# Nanobody variants against endonuclease MutS2

The target is endonuclease MutS2 from Planctomycetota, possibly a single domain of it: MSVFDKSQSQKGGFERLLAKIPGFKGYLSKECRRESDKIERDLIAKAFDESREPLRRTVQKVADTGNFDSLRCISGMEPLEKLIEKIGNRIRFADYGYSGFFDTIKVDDAALERMYQFDLGMYEKAEQLSKRTRELPGLAGDADALKAEIEMLTQLVREIDKEFDLREKVLLT

The starting nanobody, numbered sequentially rather than by an antibody scheme: EVQLVESGGGLVQAGESLRLSCAASGSNINDVIWGWYRQPPGKQREGVAAITFLGIIFYAESVKGRFAISKANAKNTVYLQMNSLRPEDTAVYYCKVLAGTLEYWGQGTQVTVSS

Structure prediction before any mutation:
Amino acid sequence: MSVFDKSQSQKGGFERLLAKIPGFKGYLSKECRRESDKIERDLIAKAFDESREPLRRTVQKVADTGNFDSLRCISGMEPLEKLIEKIGNRIRFADYGYSGFFDTIKVDDAALERMYQFDLGMYEKAEQLSKRTRELPGLAGDADALKAEIEMLTQLVREIDKEFDLREKVLLT
Amino acid sequence: EVQLVESGGGLVQAGESLRLSCAASGSNINDVIWGWYRQPPGKQREGVAAITFLGIIFYAESVKGRFAISKANAKNTVYLQMNSLRPEDTAVYYCKVLAGTLEYWGQGTQVTVSS
Repeated sequence: MSVFDKSQSQKGGFERLLAKIPGFKGYLSKECRRESDKIERDLIAKAFDESREPLRRTVQKVADTGNFDSLRCISGMEPLEKLIEKIGNRIRFADYGYSGFFDTIKVDDAALERMYQFDLGMYEKAEQLSKRTRELPGLAGDADALKAEIEMLTQLVREIDKEFDLREKVLLT
Repeated sequence: EVQLVESGGGLVQAGESLRLSCAASGSNINDVIWGWYRQPPGKQREGVAAITFLGIIFYAESVKGRFAISKANAKNTVYLQMNSLRPEDTAVYYCKVLAGTLEYWGQGTQVTVSS
């Protein structure tokens, strides 16, 4: 598998999900701005929702061992699950504070490309979150690896949260 | 800081039931893991049951099917329902709270099961 093939696979997923909005020039066009925003937020929120059950399954798998020393691994996983729910809901139900927000966005072609790449990057991180949490149950027998992965996933969630806070500024130029 | 107070211990006959309670007070008692541990006479302390913030439950194999842990978040209290008690369940029972890396322990309550 070439580097080119891997790169195209990552981009293709996001663009296929936006099939109703042609290309990146349509992404924040005046006619499609609200729809593009909603699709982006729903895709990210879906990836967050998908991440929660594997975390719970991993906690249960650790519990089934009956090893009370493993409780230290759990102490980070449940706060992460709560953080995922909180941030996922914040993104899903975002309110920009006024009804004309998307009408005030000023973009030229270069700004459209930057905004598209910004949103694509957030989506790719959200998909990475979903993928890595799906793999967590396989780490249930290795407490140190599990703890390290939970720390990395917590950082990833906080990065997405921070980037989402900055998104409004990127959209307003 | 968290302070824990256990209650409900006592002397019972084999086959009977007891319910232990542990009430927590102090700051930061949310998002914690509750545990019950016991120390049998002349032996080391061992885990009995735990319940996580999200409600996932751990039991020692020796108590599965007989003991039930539950919590009442509004009362900051955890319970251990102990059914079908056996003489080998005789121990000092301790409540524990794990808040992140910090452990808080209660003073213990004696449970004695006679034949």

All structures and outcomes here come from computational prediction, and none is measured in an assay.

## CDR2 and the target's Glu78

The first variant combines p.Thr52Lys, p.Phe53Thr and p.Leu98Trp, and is expected to be a much weaker binder than the starting design, our initial template. In the template, Thr52 and the backbone of Phe53 in CDR2 hydrogen-bond to target Glu78, while Leu98 in CDR3 rests on target Leu71. The variant has no reliable pose, so its contacts cannot show which replacement is responsible.

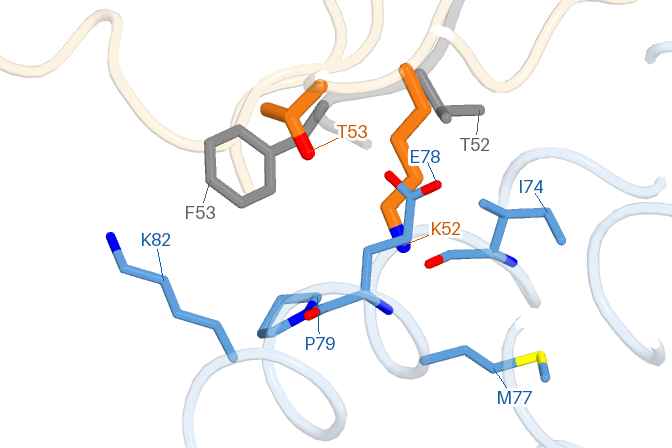
p.Thr52Lys and p.Phe53Thr laid onto the template's pose near target Glu78 and Lys82, with old side chains gray, new ones orange and target residues blue. Only one of the repeated predictions is pictured each time, with dashes for its possible hydrogen bonds; only those that persist from model to model count as bonds in the text.

With p.Thr52Lys, p.Phe58Met and p.Tyr59Ile, the modelled interaction is about unchanged, and the template stays. Lys52 gives up the Glu78 hydrogen bond but lies against target Val59, Leu71 and Ile74. Met58 leaves target Ile74 and reaches the loop at Gly66 and Asn67, while binder position 59 remains peripheral. New packing may offset the lost bonding.

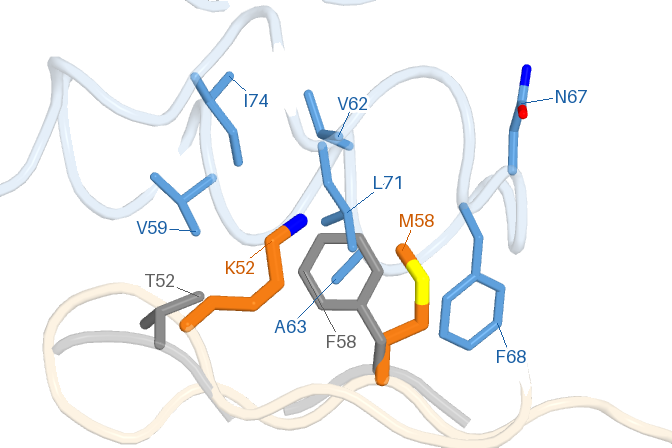
p.Phe58Met and p.Thr52Lys beside target Val59, Phe68, Leu71 and Ile74.

Pairing p.Leu54Arg with p.Ile56Val comes out ahead in the prediction, and this variant becomes the template. Arg54 keeps the backbone hydrogen bond to target Glu78 and forms a salt bridge with Glu81, which leucine only leaned against. The smaller Val56 still covers target Val59 and Gln60. A positive charge plausibly suits this acidic stretch of helix, though the replacements are not tested separately.

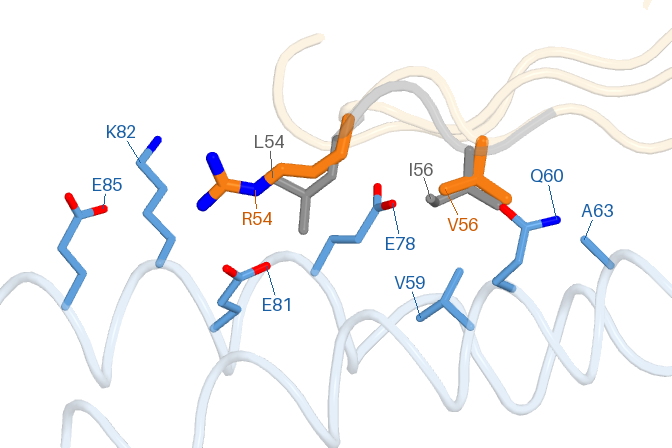
p.Leu54Arg and p.Ile56Val with target Val59, Gln60, Glu78 and Glu81.

## The target surface around Phe68 and Leu71

A variant carrying p.Ile33Glu and p.Tyr59Asn is expected to be a weaker binder. Ile33 in CDR1 packs against target Leu71 and Ser75, whereas glutamate keeps only Ser75, and binder Ala50 and Leu98 also lose Leu71. Asn59 stays at the margin. A carboxylate is probably a poor neighbour for this nonpolar surface.

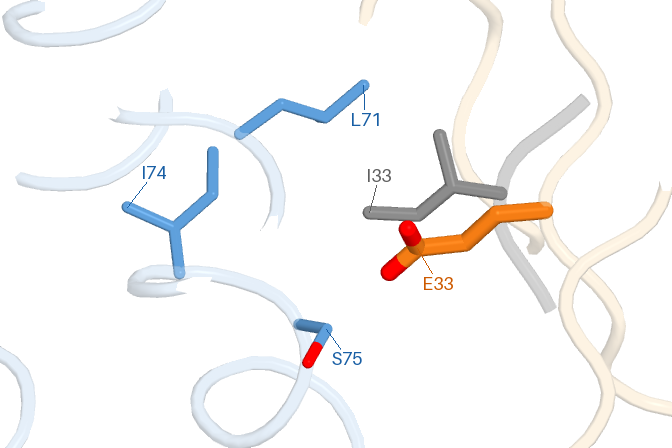
p.Ile33Glu next to target Leu71, Ile74 and Ser75.

After p.Ala50Gly and p.Glu103Lys, the modelled interaction gets much weaker. Ala50 in CDR2 sits against target Phe68 and Leu71, and glycine, lacking the methyl group, only grazes Phe68. In CDR3, Glu103 forms a salt bridge with target Arg72 that the positively charged lysine cannot. Either loss could matter.

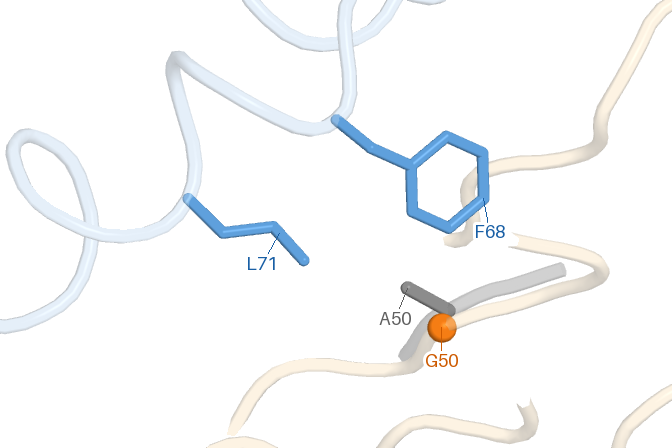
p.Ala50Gly facing target Phe68 and Leu71.

The combination of p.Phe58Tyr and p.Gly100Phe comes out far behind in the prediction. Phe58 fits among target Val62, Ala63, Phe68, Leu71 and Ile74, but tyrosine loses Val62 and Ile74, perhaps because its hydroxyl is hard to accommodate there. In CDR3, Phe100 lacks glycine's backbone hydrogen bond to target Ser75. An added salt bridge from binder Arg54 to target Glu85 does not compensate.

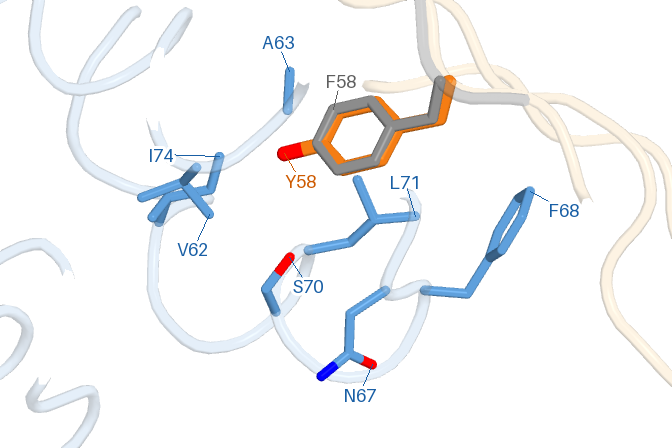
p.Phe58Tyr among target Val62, Ala63, Phe68, Leu71 and Ile74.

## Contacts around the edge of the site

With p.Asp31Ser and p.Val56Asn, the nanobody is expected to be a weaker binder. In CDR1, Ser31 still touches target Pro79 but cannot keep aspartate's salt bridge with Lys82. Asn56 stays on target Val59 and exchanges packing against Gln60 for a hydrogen bond. That bond may be too little to repay the lost charge pair and nonpolar surface.

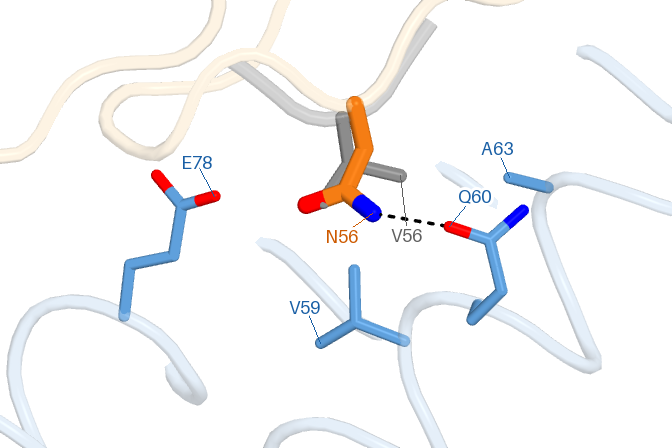
p.Val56Asn beside target Val59 and Gln60.

Introducing p.Leu98Tyr and p.Gly100Glu leaves the design roughly level in the prediction, so the template is retained. Tyr98 keeps leucine's contacts with target Leu71 and Arg72 but not Ser75, and Glu100 loses the backbone hydrogen bond to Ser75. That bond therefore appears dispensable, at least in this combination.

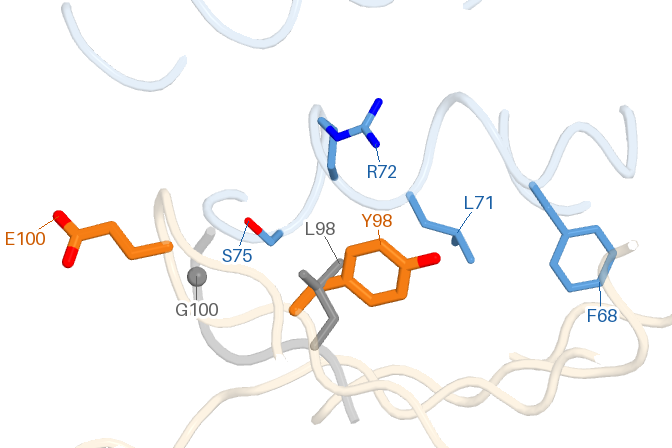
p.Leu98Tyr and p.Gly100Glu near target Leu71, Arg72 and Ser75.

The variant with p.Tyr59Leu and p.Glu103Leu is expected to be a far weaker binder. Binder position 59 hardly meets the target before or after, while Leu103 loses the salt bridge to target Arg72 and finds no lasting contact. Binder Leu98 also slips off target Leu71. Both variants that remove Glu103 fall sharply, suggesting that its charge matters, although each includes another replacement.

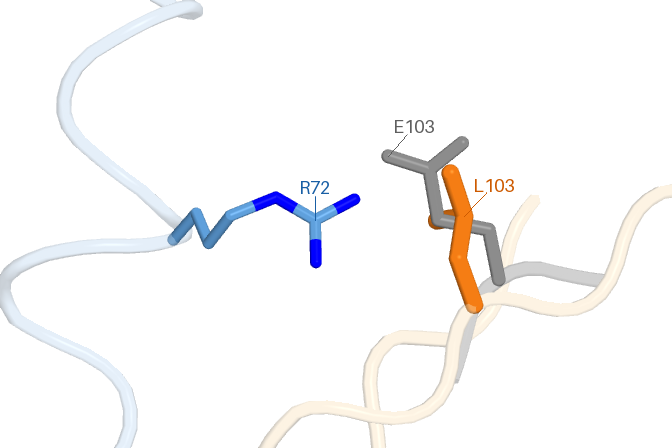
p.Glu103Leu with target Arg72.

When p.Asp31Tyr accompanies p.Ala50Phe, the modelled interaction gets weaker. Tyr31 merely lies against target Lys82, without the salt bridge. Phe50 extends alanine's reach to target Ala63 and Ile74, but binder Phe58 loses target Val62 and Ala63, and binder Ile33 loses Leu71. The added ring may displace its neighbours instead of filling empty space.

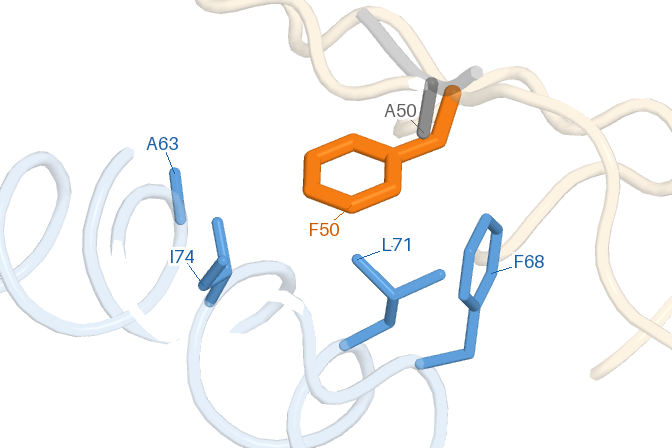
p.Ala50Phe against target Ala63, Phe68, Leu71 and Ile74.

## CDR2 and CDR3 along the target's helices

Together, p.Phe53Met, p.Tyr59Trp and p.Leu98Ile make the modelled interaction stronger, and all are carried into the new template. Met53 preserves the backbone hydrogen bond to target Glu78 and also packs against it. Trp59 only brushes target Gly66 and Phe68, as tyrosine does, and Ile98 keeps target Leu71 while releasing Arg72 and Ser75. Flexible methionine may fit better, but the contacts do not clearly explain the gain.

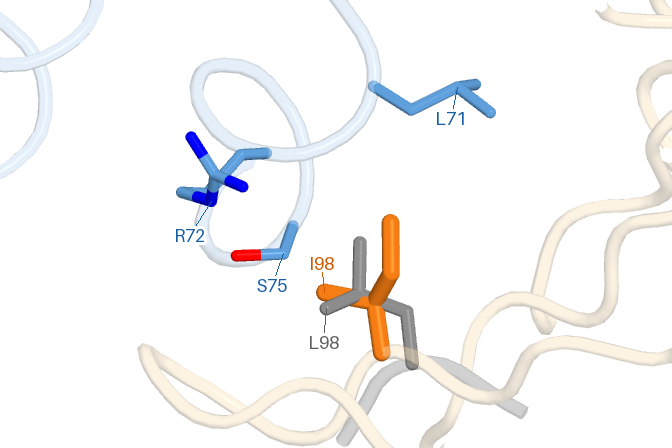
p.Leu98Ile beside target Leu71, Arg72 and Ser75.

Next, p.Ala50Pro with p.Phe58Trp comes out far behind in the prediction. Both original residues pack against target Phe68 and Leu71, and the variant yields no trustworthy pose. Proline could distort the binder's strand, and tryptophan could be too large for the space, but these remain inferences.

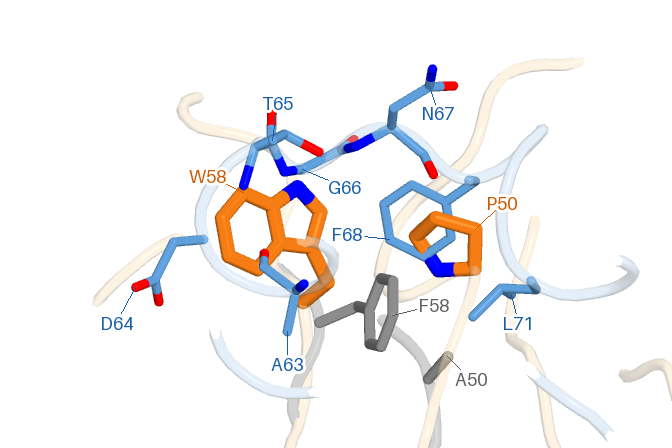
p.Phe58Trp and p.Ala50Pro laid onto the template's pose near target Ala63, Phe68 and Leu71.

A variant with p.Phe58Met and p.Thr101Asp is expected to be a stronger binder and takes over as the template. Met58 again trades target Ile74 for Gly66 and Asn67, keeping the other nonpolar contacts. Where Thr101 in CDR3 has no stable partner, aspartate forms a salt bridge with target Lys147, despite the like charge of nearby Glu151. Since Met58 appears in an earlier neutral variant, the bridge is an attractive explanation, though unproven.

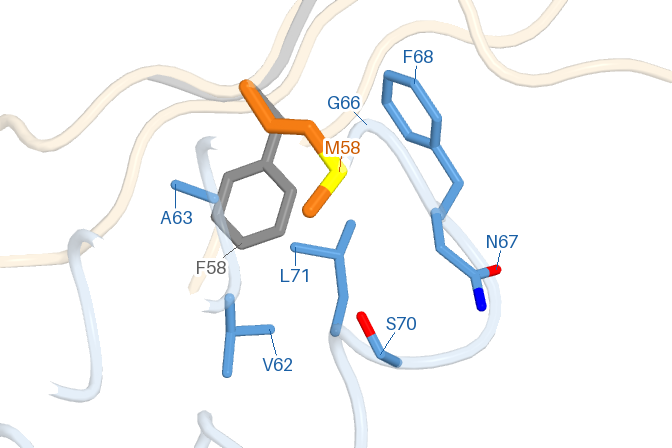
p.Phe58Met with target Val62, Ala63, Gly66, Asn67, Phe68 and Leu71.

With p.Arg54Tyr and p.Trp59Tyr, the design comes out behind in the prediction. Tyr54 gains packing on target Arg56 and Val59, and its link to Glu81 becomes a hydrogen bond instead of a salt bridge. Meanwhile, binder positions 52, 53 and 54 all lose their hydrogen bonds to target Glu78. With binder position 59 still marginal, disruption of that network is the likelier cause.

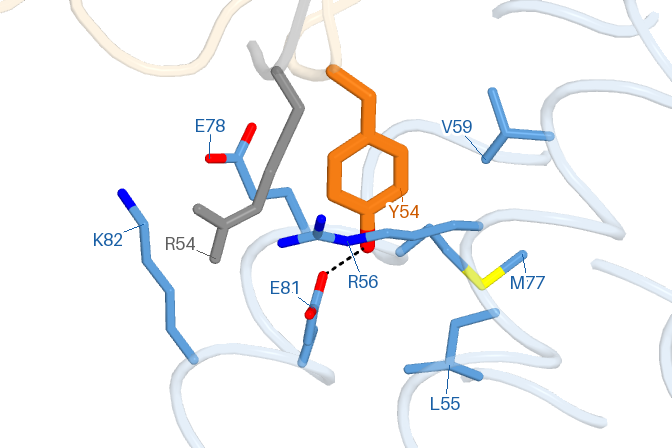
p.Arg54Tyr among target Arg56, Val59, Glu78 and Glu81.

The modelled interaction gets weaker with p.Ile57Pro, p.Ile98Ala and p.Asp101Asn. Binder position 57 only skims target Ala63 either way. Ala98 no longer reaches target Leu71, and uncharged Asn101 loses the bridge to target Lys147. Gly100 also drops its hydrogen bond to target Ser75, so a general loosening of CDR3 may account for the result.

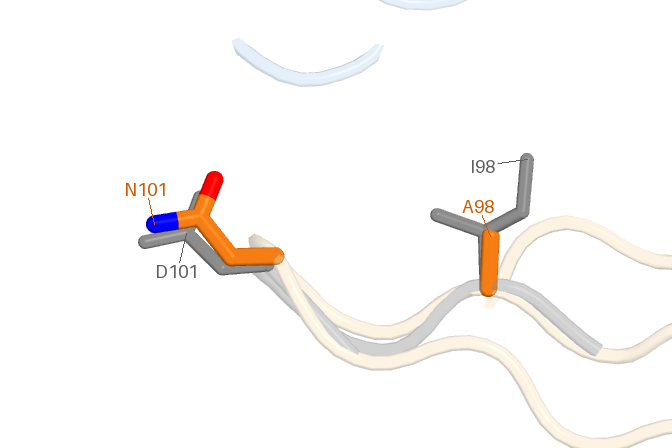
p.Asp101Asn and p.Ile98Ala, with the old binder laid onto the new pose and no target residue close enough to draw.

Combining p.Met53Arg and p.Val56Leu gives what is expected to be a much weaker binder. Arg53 leaves target Glu78 to hydrogen-bond with Ser75 and pack on Pro79, while Leu56 adds target Ala63 to valine's contacts. Binder Arg54 loses its backbone bond to Glu78, and binder Asp31 its bridge to target Lys82. The longer side chains may shift CDR2 away from these anchors.

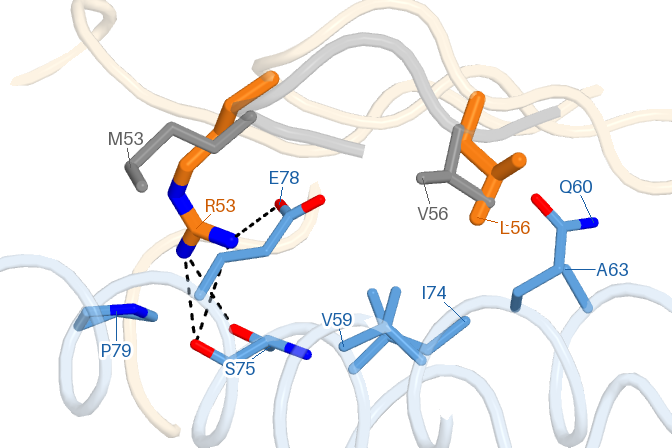
p.Met53Arg and p.Val56Leu near target Val59, Ala63, Ser75, Glu78 and Pro79.

For p.Arg54Asn with p.Met58Phe, the modelled interaction is essentially the same, and the template stands. Asn54 loses the bridge to target Glu81 but keeps the backbone bond to Glu78. Phe58 recovers target Ile74 at the expense of Gly66 and Asn67. Unless the effects cancel, the Glu81 bridge is optional, and phenylalanine serves about as well as methionine.

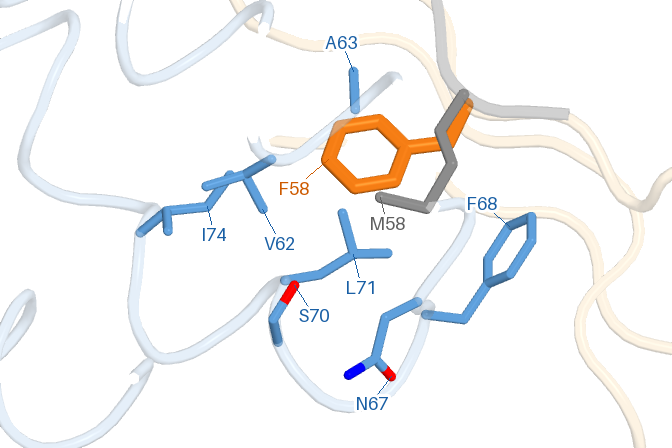
p.Met58Phe among target Val62, Ala63, Phe68, Leu71 and Ile74.

The pair p.Ile33Pro and p.Gly100Arg comes out behind in the prediction. Pro33 keeps target Ser75 but exchanges Ile74 for Leu71, which binder Met58 no longer touches. Arg100 loses the backbone bond to Ser75 and gains no steady partner. Because Glu100 loses that bond in a neutral variant, disturbed packing or arginine's charge seems a better explanation.

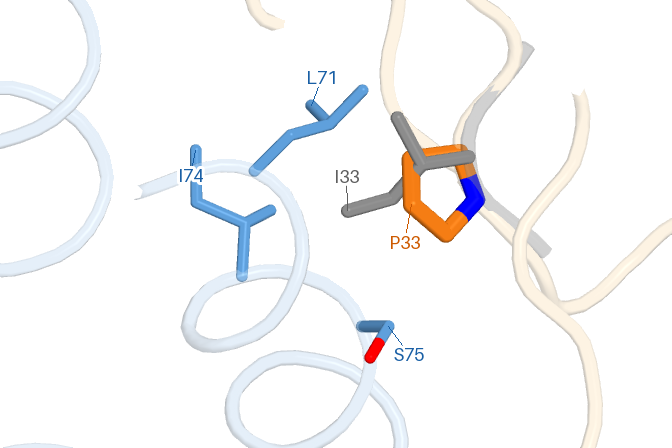
p.Ile33Pro beside target Leu71, Ile74 and Ser75.

## What the target wants from a binder

The best design is the last template, carrying p.Phe53Met, p.Leu54Arg, p.Ile56Val, p.Phe58Met, p.Tyr59Trp, p.Leu98Ile and p.Thr101Asp. It is expected to be a much stronger binder than the starting nanobody, and its interface is predicted with confidence.

Its sequence is: EVQLVESGGGLVQAGESLRLSCAASGSNINDVIWGWYRQPPGKQREGVAAITMRGVIMWAESVKGRFAISKANAKNTVYLQMNSLRPEDTAVYYCKVIAGDLEYWGQGTQVTVSS

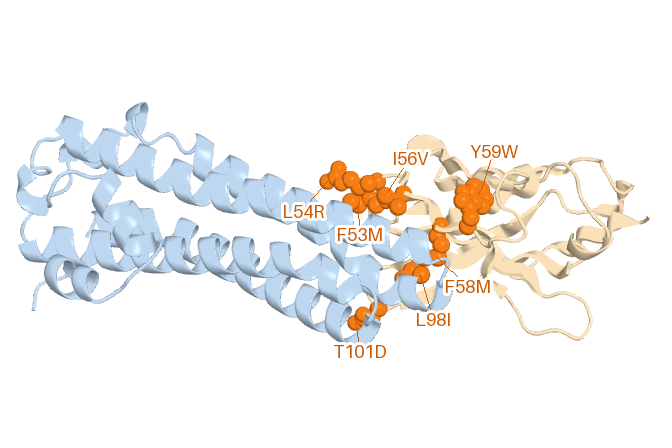
The final complex, with the target pale blue, the binder pale orange and side chains that differ from the start as orange spheres.

The predictions favor close nonpolar packing over target Phe68, Leu71 and their neighbours. On the binder, that means isoleucine at 33, a small alanine at 50, methionine or phenylalanine at 58, and a side chain such as isoleucine at 98, supported by framework Tyr37. A compact valine at 56 suits target Val59 and Gln60.

They also favor hydrogen bonds to target Glu78 from Thr52 and the backbone of Met53 and Arg54, with Arg54's bridge to target Glu81 apparently less essential. Acidic binder residues suit the surrounding basic sites, with Asp31 meeting target Lys82 and Asp101 meeting Lys147. Glu103 looks worth keeping too, although its bridge to target Arg72 is not among the final model's contacts.

The predictions disfavor removing those acidic groups, putting glutamate or proline at 33, changing Ala50, enlarging position 58 to tyrosine or tryptophan, and placing arginine at 53 or tyrosine at 54. Since every variant combines replacements, these preferences are inferred from patterns and remain uncertain for any single residue.